# A nanobody on the strands and loops of a DUF6188 protein

The surface covered by the binder was a stretch of strands and adjoining loops on a DUF6188 family protein from Thermocrispum, where hydrophobic side chains lay among acidic and basic ones. The binder was a nanobody, numbered here sequentially rather than by an antibody scheme.

Target sequence: MDLGVAGQFIAEATGEFALVVRTDGGVEVRVESDFTVSGNRGTVTYSPDTITDSTVFNWLVGKRIIAAVVDDAGALTMTLADGTKISVPPDEEFEAWTLAGPGARKIVSMPGGELTVFSGDK

Starting binder: DVQLQASGGGSVQAGGSLRLSCVASQNVTDKDLLGWYRQVPGSQRERVALILLGVTRYAGSVEGRFTISRDNAKNSIYLQMNNLKPEDSAVYYCRAFFTEEYWGQGTQVTVSS

The two are predicted to dock like this:
Amino acid sequence: MDLGVAGQFIAEATGEFALVVRTDGGVEVRVESDFTVSGNRGTVTYSPDTITDSTVFNWLVGKRIIAAVVDDAGALTMTLADGTKISVPPDEEFEAWTLAGPGARKIVSMPGGELTVFSGDK
Amino acid sequence: DVQLQASGGGSVQAGGSLRLSCVASQNVTDKDLLGWYRQVPGSQRERVALILLGVTRYAGSVEGRFTISRDNAKNSIYLQMNNLKPEDSAVYYCRAFFTEEYWGQGTQVTVSS
């Protein structure tokens, strides 16, 4: 599934027991499960519930998203124009990530990686 | 502006029960992702339970003892906590993902041995 954020810029990126990315297109992606950030800065795996510095991801601000796709297993990969990749595998116990977008668009990565998609309602 | 009002905390002996409530200032539906988190001062906030479209999940440490539920007519989310243990002592926060994410102010649960 394509999340439809290609061409948007990251307007805000914060970390407090979750990675929260907000785009200039009005999209918020909240990552609540383990994720990996890779690129020119090397590869680092994060556990969101251990992140206590809300500014650790501020360097993402201003970067252009070139792709954000979810594979058949429910893994999210977000690729930025500078080569940075944010990879979120599915979580077996809880939702791994959520998306909130314009028009009450909502996507939830359910436990086990299945997506629940909402649009145009509450 | 959406508000979540948490209540029902208190002090209880180990083995006891408490029921937490969280009332939203807007309608709650089956399509809303709702949950409970807890935090001990100085520790990370821990996910406790979620509910969406009738699917419920629990942290392994509380499974079988805690039950999340929703009453849409009352715009309310509940956490029934049975067989409480001292390690369950924490501030409990309700969470609701409507169009955006909202958090309750927290309610203290203290379990004494």

Every structure was modelled, and every verdict on binding was a prediction drawn from those models, not a measurement. Each round edited the current lead, initially the starting binder.

## CDR3 and the target's strands

In round 1, adding F97->V to the binder's CDR3 was predicted to weaken binding. The phenylalanine had rested on target T98, A100, K106 and V108, with a backbone hydrogen bond to K106. The valine variant could not be placed reliably, perhaps because a short, beta-branched side chain reached too little of this surface.

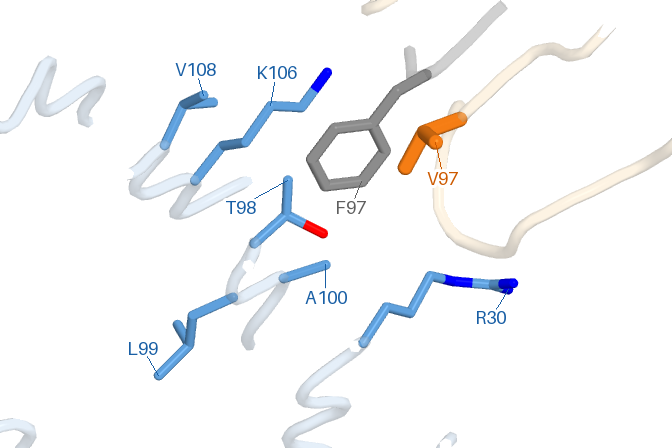
F97->V near target T98, A100, K106 and V108, with the old side chain gray, the new one orange and target residues blue. Here and below, any dashes link polar atoms that lie close in one sampled model; a bond that most other predictions lack is treated as absent in the text.

In round 2, K31->H in CDR1 together with F97->V also made predicted binding weaker. Binder K31 had lain against target F118 and bonded to K106 through its backbone. The pose was again uncertain, and since valine alone had done the same, little could be learned about histidine.

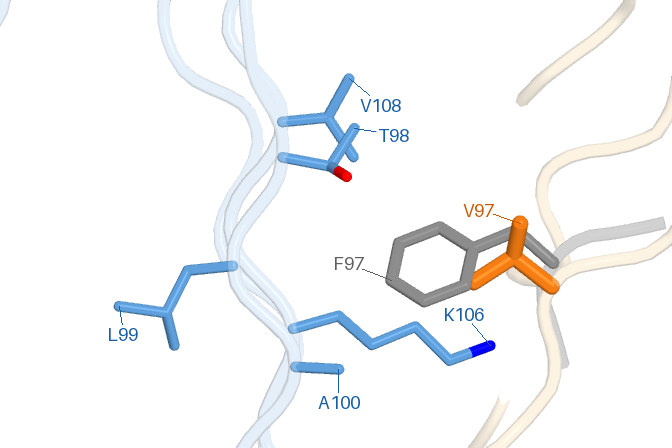
F97->V near target T98, A100, K106 and V108.

Round 3 evaluated E101->W in CDR3, and the prediction was strongly favorable. The glutamate had formed a salt bridge with target R30 but sat close to the like charge of target E32. Tryptophan kept the packing on R30 and added packing and a hydrogen bond with target T98. Broader contact and relief of repulsion probably outweighed the lost ion pair. Elsewhere, binder R47 gained a hydrogen bond to target S33, while binder Y37 lost one to E32. This design became the current lead.

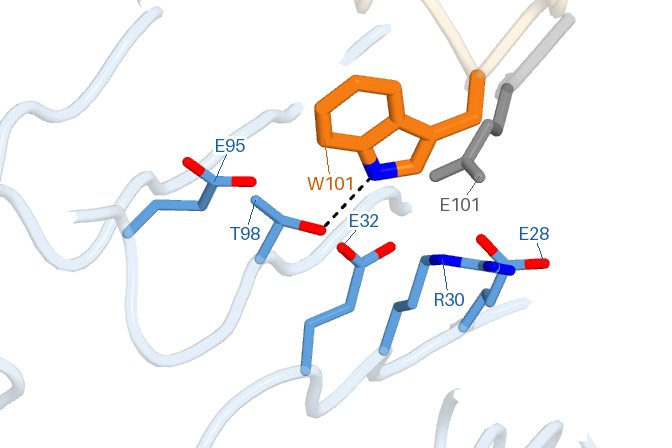
E101->W near target R30, E32 and T98.

## The acidic patch and CDR1

Applied to the current lead in round 4, R95->Y in CDR3 strongly disfavored modelled binding. The arginine had formed salt bridges with target E32 and E95. Tyrosine only grazed E95, suggesting that an uncharged ring was a poor partner for these carboxylates.

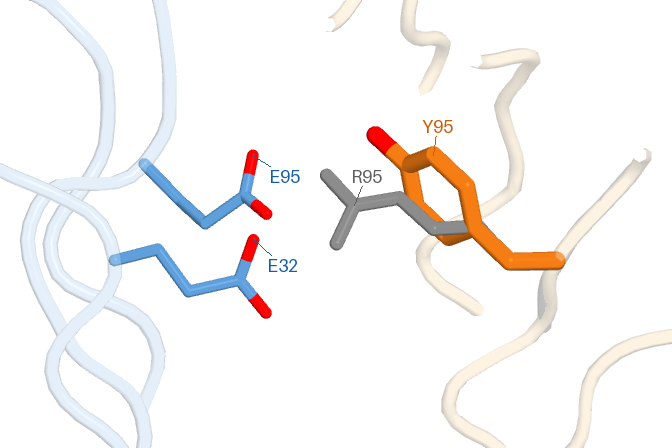
R95->Y near target E32 and E95.

In round 5, adding D32->L and L33->N to CDR1 was expected to make binding much weaker. Binder D32 had paired with target K106, and binder L33 had packed against target E95. No dependable pose emerged. Losing either the charge or the hydrophobic packing could have been responsible.

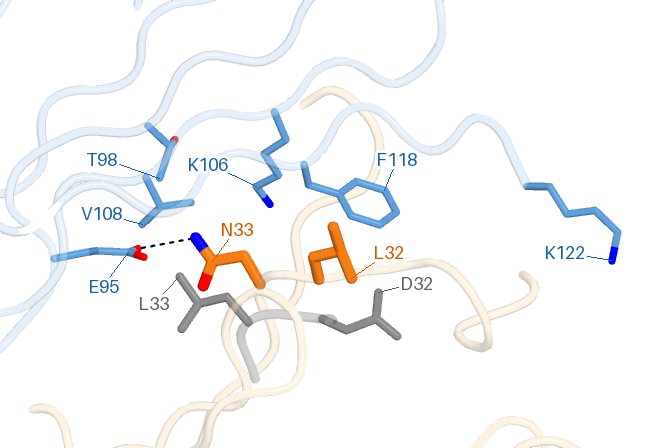
D32->L and L33->N near target E95, K106 and V108.

In round 6, K31->N left predicted binding about the same. Asparagine retained both the backbone bond to target K106 and the packing on F118, so the lysine's charge appeared dispensable. The edit was not carried forward.

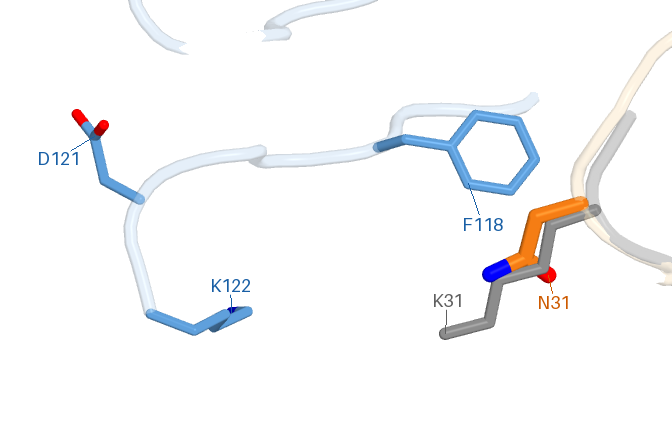
K31->N near target F118, D121 and K122.

Round 7 assessed R95->L, and the computed call was strongly unfavorable. The salt bridges to target E32 and E95 disappeared, and leucine found no lasting contact. Like tyrosine, it offered the acidic patch no countercharge.

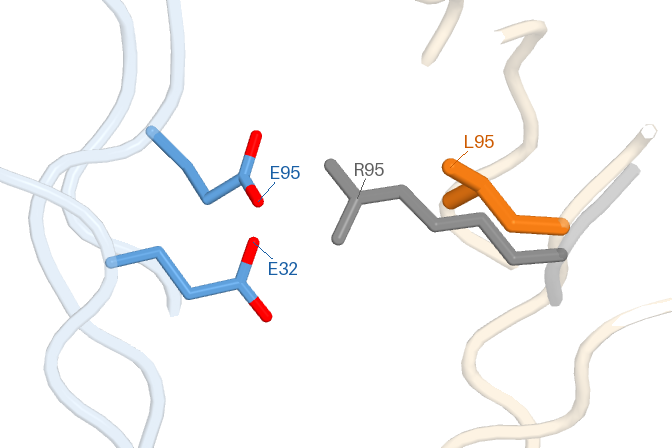
R95->L near target E32 and E95.

## CDR2 and the surface around target K106

Applied in round 8, L52->F in CDR2 with F97->L strongly disfavored predicted binding. Phenylalanine at binder position 52 extended the packing from target V108 and M110 to T116 and F118. Leucine at 97 kept target T98 and K106 but lost A100 and V108. Binder R47 also lost a salt bridge to target E95, and binder L50 its contact with P111. The larger ring may have shifted the binder, but this pair could not separate the causes.

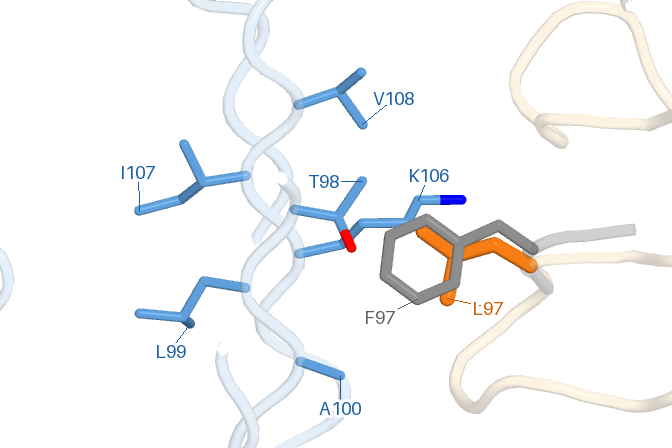
F97->L near target T98, A100, K106 and V108.

In round 9, adding L50->N in CDR2 and F98->I in CDR3 was predicted to tighten binding. Asparagine stayed against target F94 and exchanged packing on P111 for a hydrogen bond to target E95, a natural partner for an amide. Binder position 98 kept its backbone bond to target K106. Binder R47 gained a salt bridge to target E32 and binder R57 reached F94, although binder V55 left M110. Both edits entered the current lead, their separate contributions unresolved.

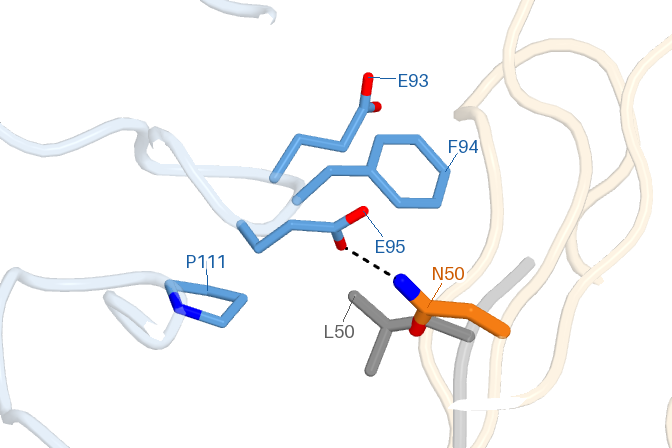
L50->N near target F94, E95 and P111.

In round 10, K31->W made modelled binding much weaker. Tryptophan held neither the backbone bond to target K106 nor the packing on F118, and binder W103 lost contact with target R30. The bulky ring probably did not fit where lysine and asparagine had.

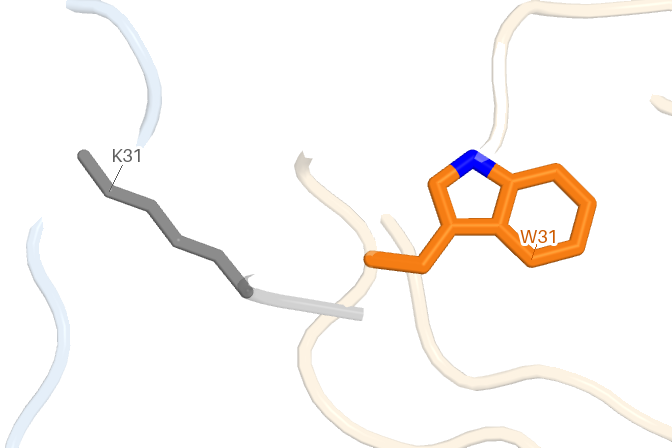
K31->W, with the old binder laid onto the new pose and no target residue close enough to be drawn.

Round 11 evaluated K31->N on the updated lead, and the prediction was neutral. The contacts with target K106 and F118 again survived, consistent with a position that accepted a modest polar side chain. Lysine was retained.

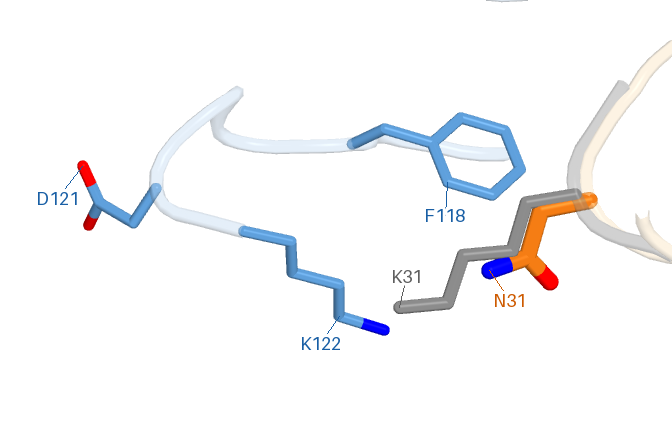
K31->N near target F118, D121 and K122.

Applied alone in round 12, F97->L favored predicted binding and joined the current lead. Leucine gave up target A100 and V108 but kept T98 and K106, including the backbone bond, while binder L52 gained T116 and F118. Slimmer than phenylalanine yet longer than valine, it may have let the neighboring loop settle. This cast suspicion on L52->F in round 8, although the background had since changed.

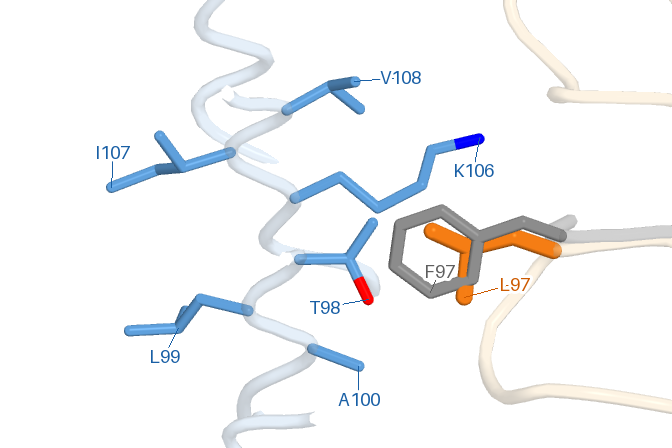
F97->L near target T98, A100, K106 and V108.

## The hydrophobic surface under CDR2

In round 13, adding L52->I was expected to weaken binding. Leucine had spanned target V108, M110, T116 and F118, whereas isoleucine reached only M110 and F118. With size unchanged, branching nearer the backbone was the likely cause.

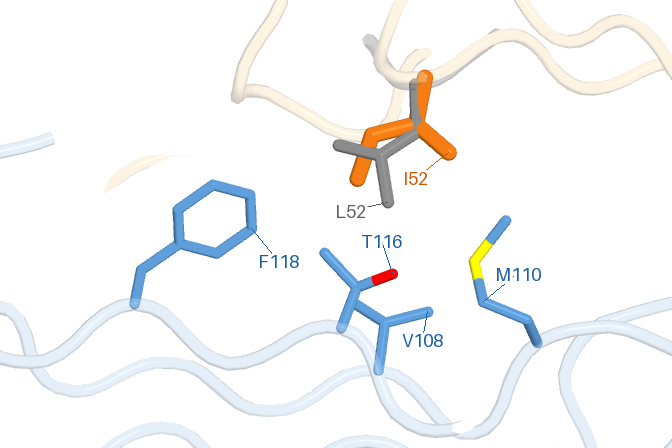
L52->I near target V108, M110, T116 and F118.

In round 14, the reversal N50->L made predicted binding weaker. Leucine regained target P111 and binder V55 returned to M110, but the hydrogen bond to target E95 vanished. Binder R45 and R57 also lost their packing on target F17 and F94, respectively. This isolated a preference for asparagine and suggested that it had contributed in round 9.

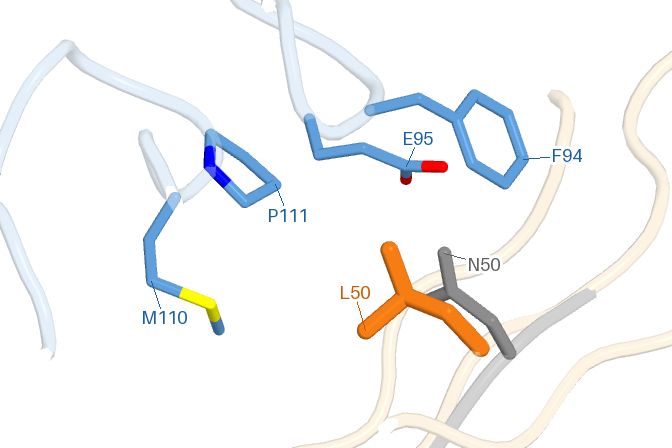
N50->L near target F94, E95, M110 and P111.

## Around target E32 and E95

Round 15 examined R95->Q, and the prediction was strongly unfavorable. In this lead the arginine paired with target E32 while lying near the like charge of target R30. Glutamine removed that repulsion but made no stable contact. Polarity without positive charge seemed insufficient.

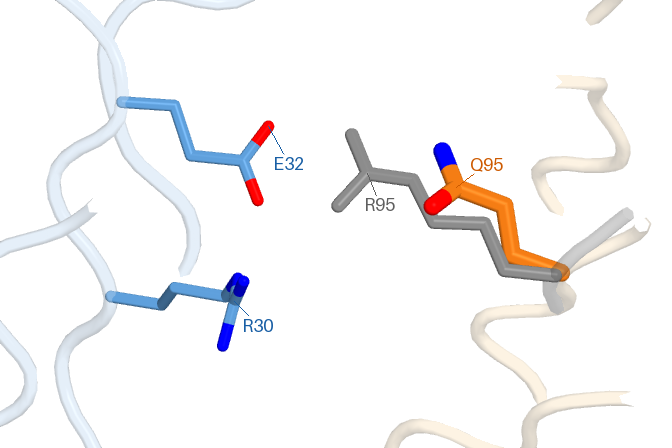
R95->Q near target R30 and E32.

Applied in round 16, L33->I with A59->D in CDR2 strongly disfavored computed binding. Binder position 33 shifted its packing from target E95 to V108. Alanine had rested on target F94, whereas aspartate lost that contact and brought a negative charge near target E93. Binder R47 also lost its salt bridge to target E32 and hydrogen bond to S33. Repulsion and altered packing were both plausible causes.

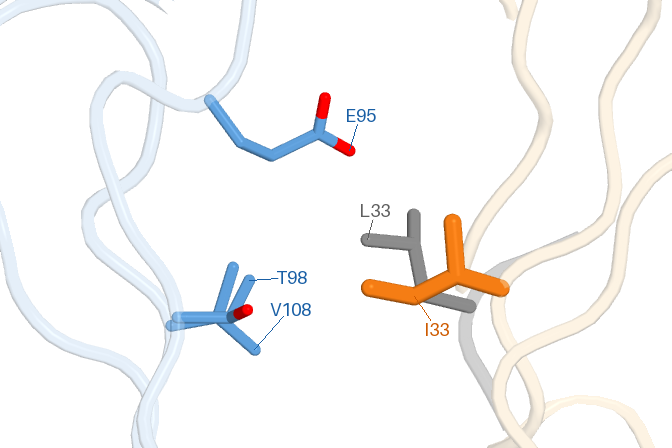
L33->I near target E95, T98 and V108.

In round 17, adding L33->K and R57->V in CDR2 was predicted to make binding much weaker. The leucine had packed on target E95, and the arginine on target F94 and P111. Although lysine might have paired with a nearby glutamate, the variant had no trustworthy pose, and neither edit could be singled out.

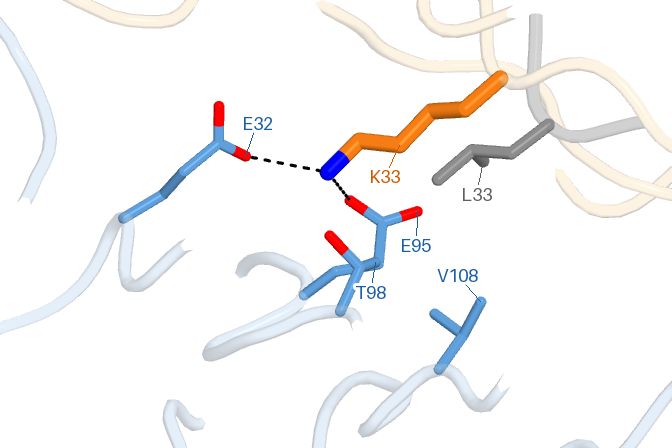
L33->K near target E32, E95, T98 and V108.

In round 18, L33->F made expected binding much weaker. Where leucine had fitted against target E95, phenylalanine left the pose uncertain, so contacts could not explain the result. A tight space that suited leucine's shape would fit all the edits tried here.

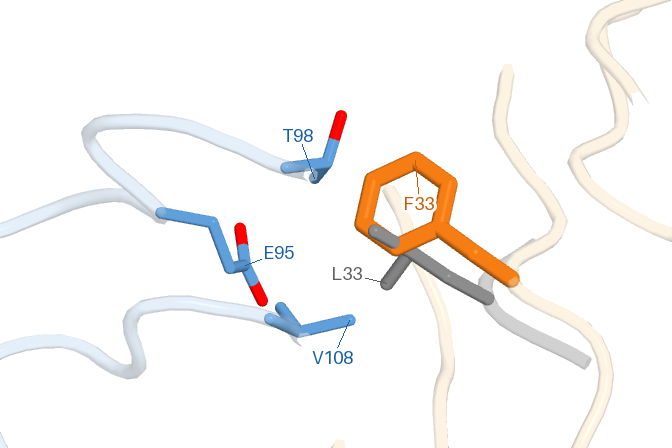
L33->F near target E95, T98 and V108.

## The assembled interface

The best design was the lead from round 12, carrying L50->N, F97->L, F98->I and E101->W. Its modelled interface was confident, and it was predicted to bind far better than the starting binder.

Final binder: DVQLQASGGGSVQAGGSLRLSCVASQNVTDKDLLGWYRQVPGSQRERVANILLGVTRYAGSVEGRFTISRDNAKNSIYLQMNNLKPEDSAVYYCRALITEWYWGQGTQVTVSS

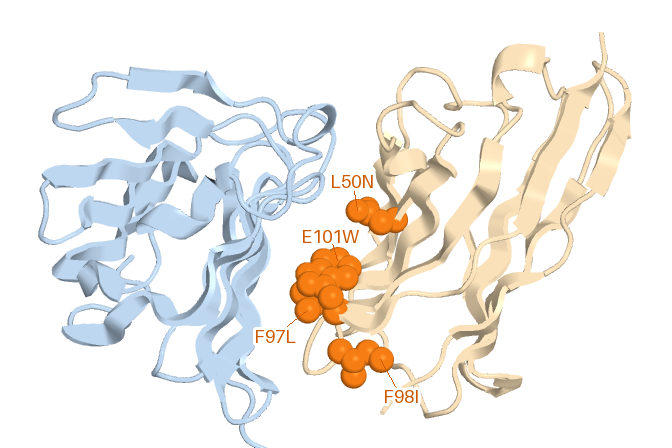
The whole final complex, with the target pale blue, the binder pale orange and side chains that differ from the start as orange spheres.

The predictions favored positive and polar partners for the target's acidic patch: binder R95 against target E32, and binder N50 hydrogen-bonded to target E95. Framework R47 also engaged this patch, though it was never edited. Against target R30 and T98, they favored tryptophan at binder position 101 over a salt-bridging glutamate.

Packing depended on shape, with leucine preferred at binder positions 33, 52 and 97. Target K106 was held by backbone bonds from binder positions 31, 97 and 98 and a salt bridge from binder D32. Position 31 accepted lysine or asparagine.

The predictions argued against neutralizing binder R95, placing tryptophan at 31 or phenylalanine at 33, and using valine at 97 or isoleucine at 52. Phenylalanine at 52, aspartate at 59, and replacement of binder D32 or R57 were also suspect, but were tried only alongside other edits.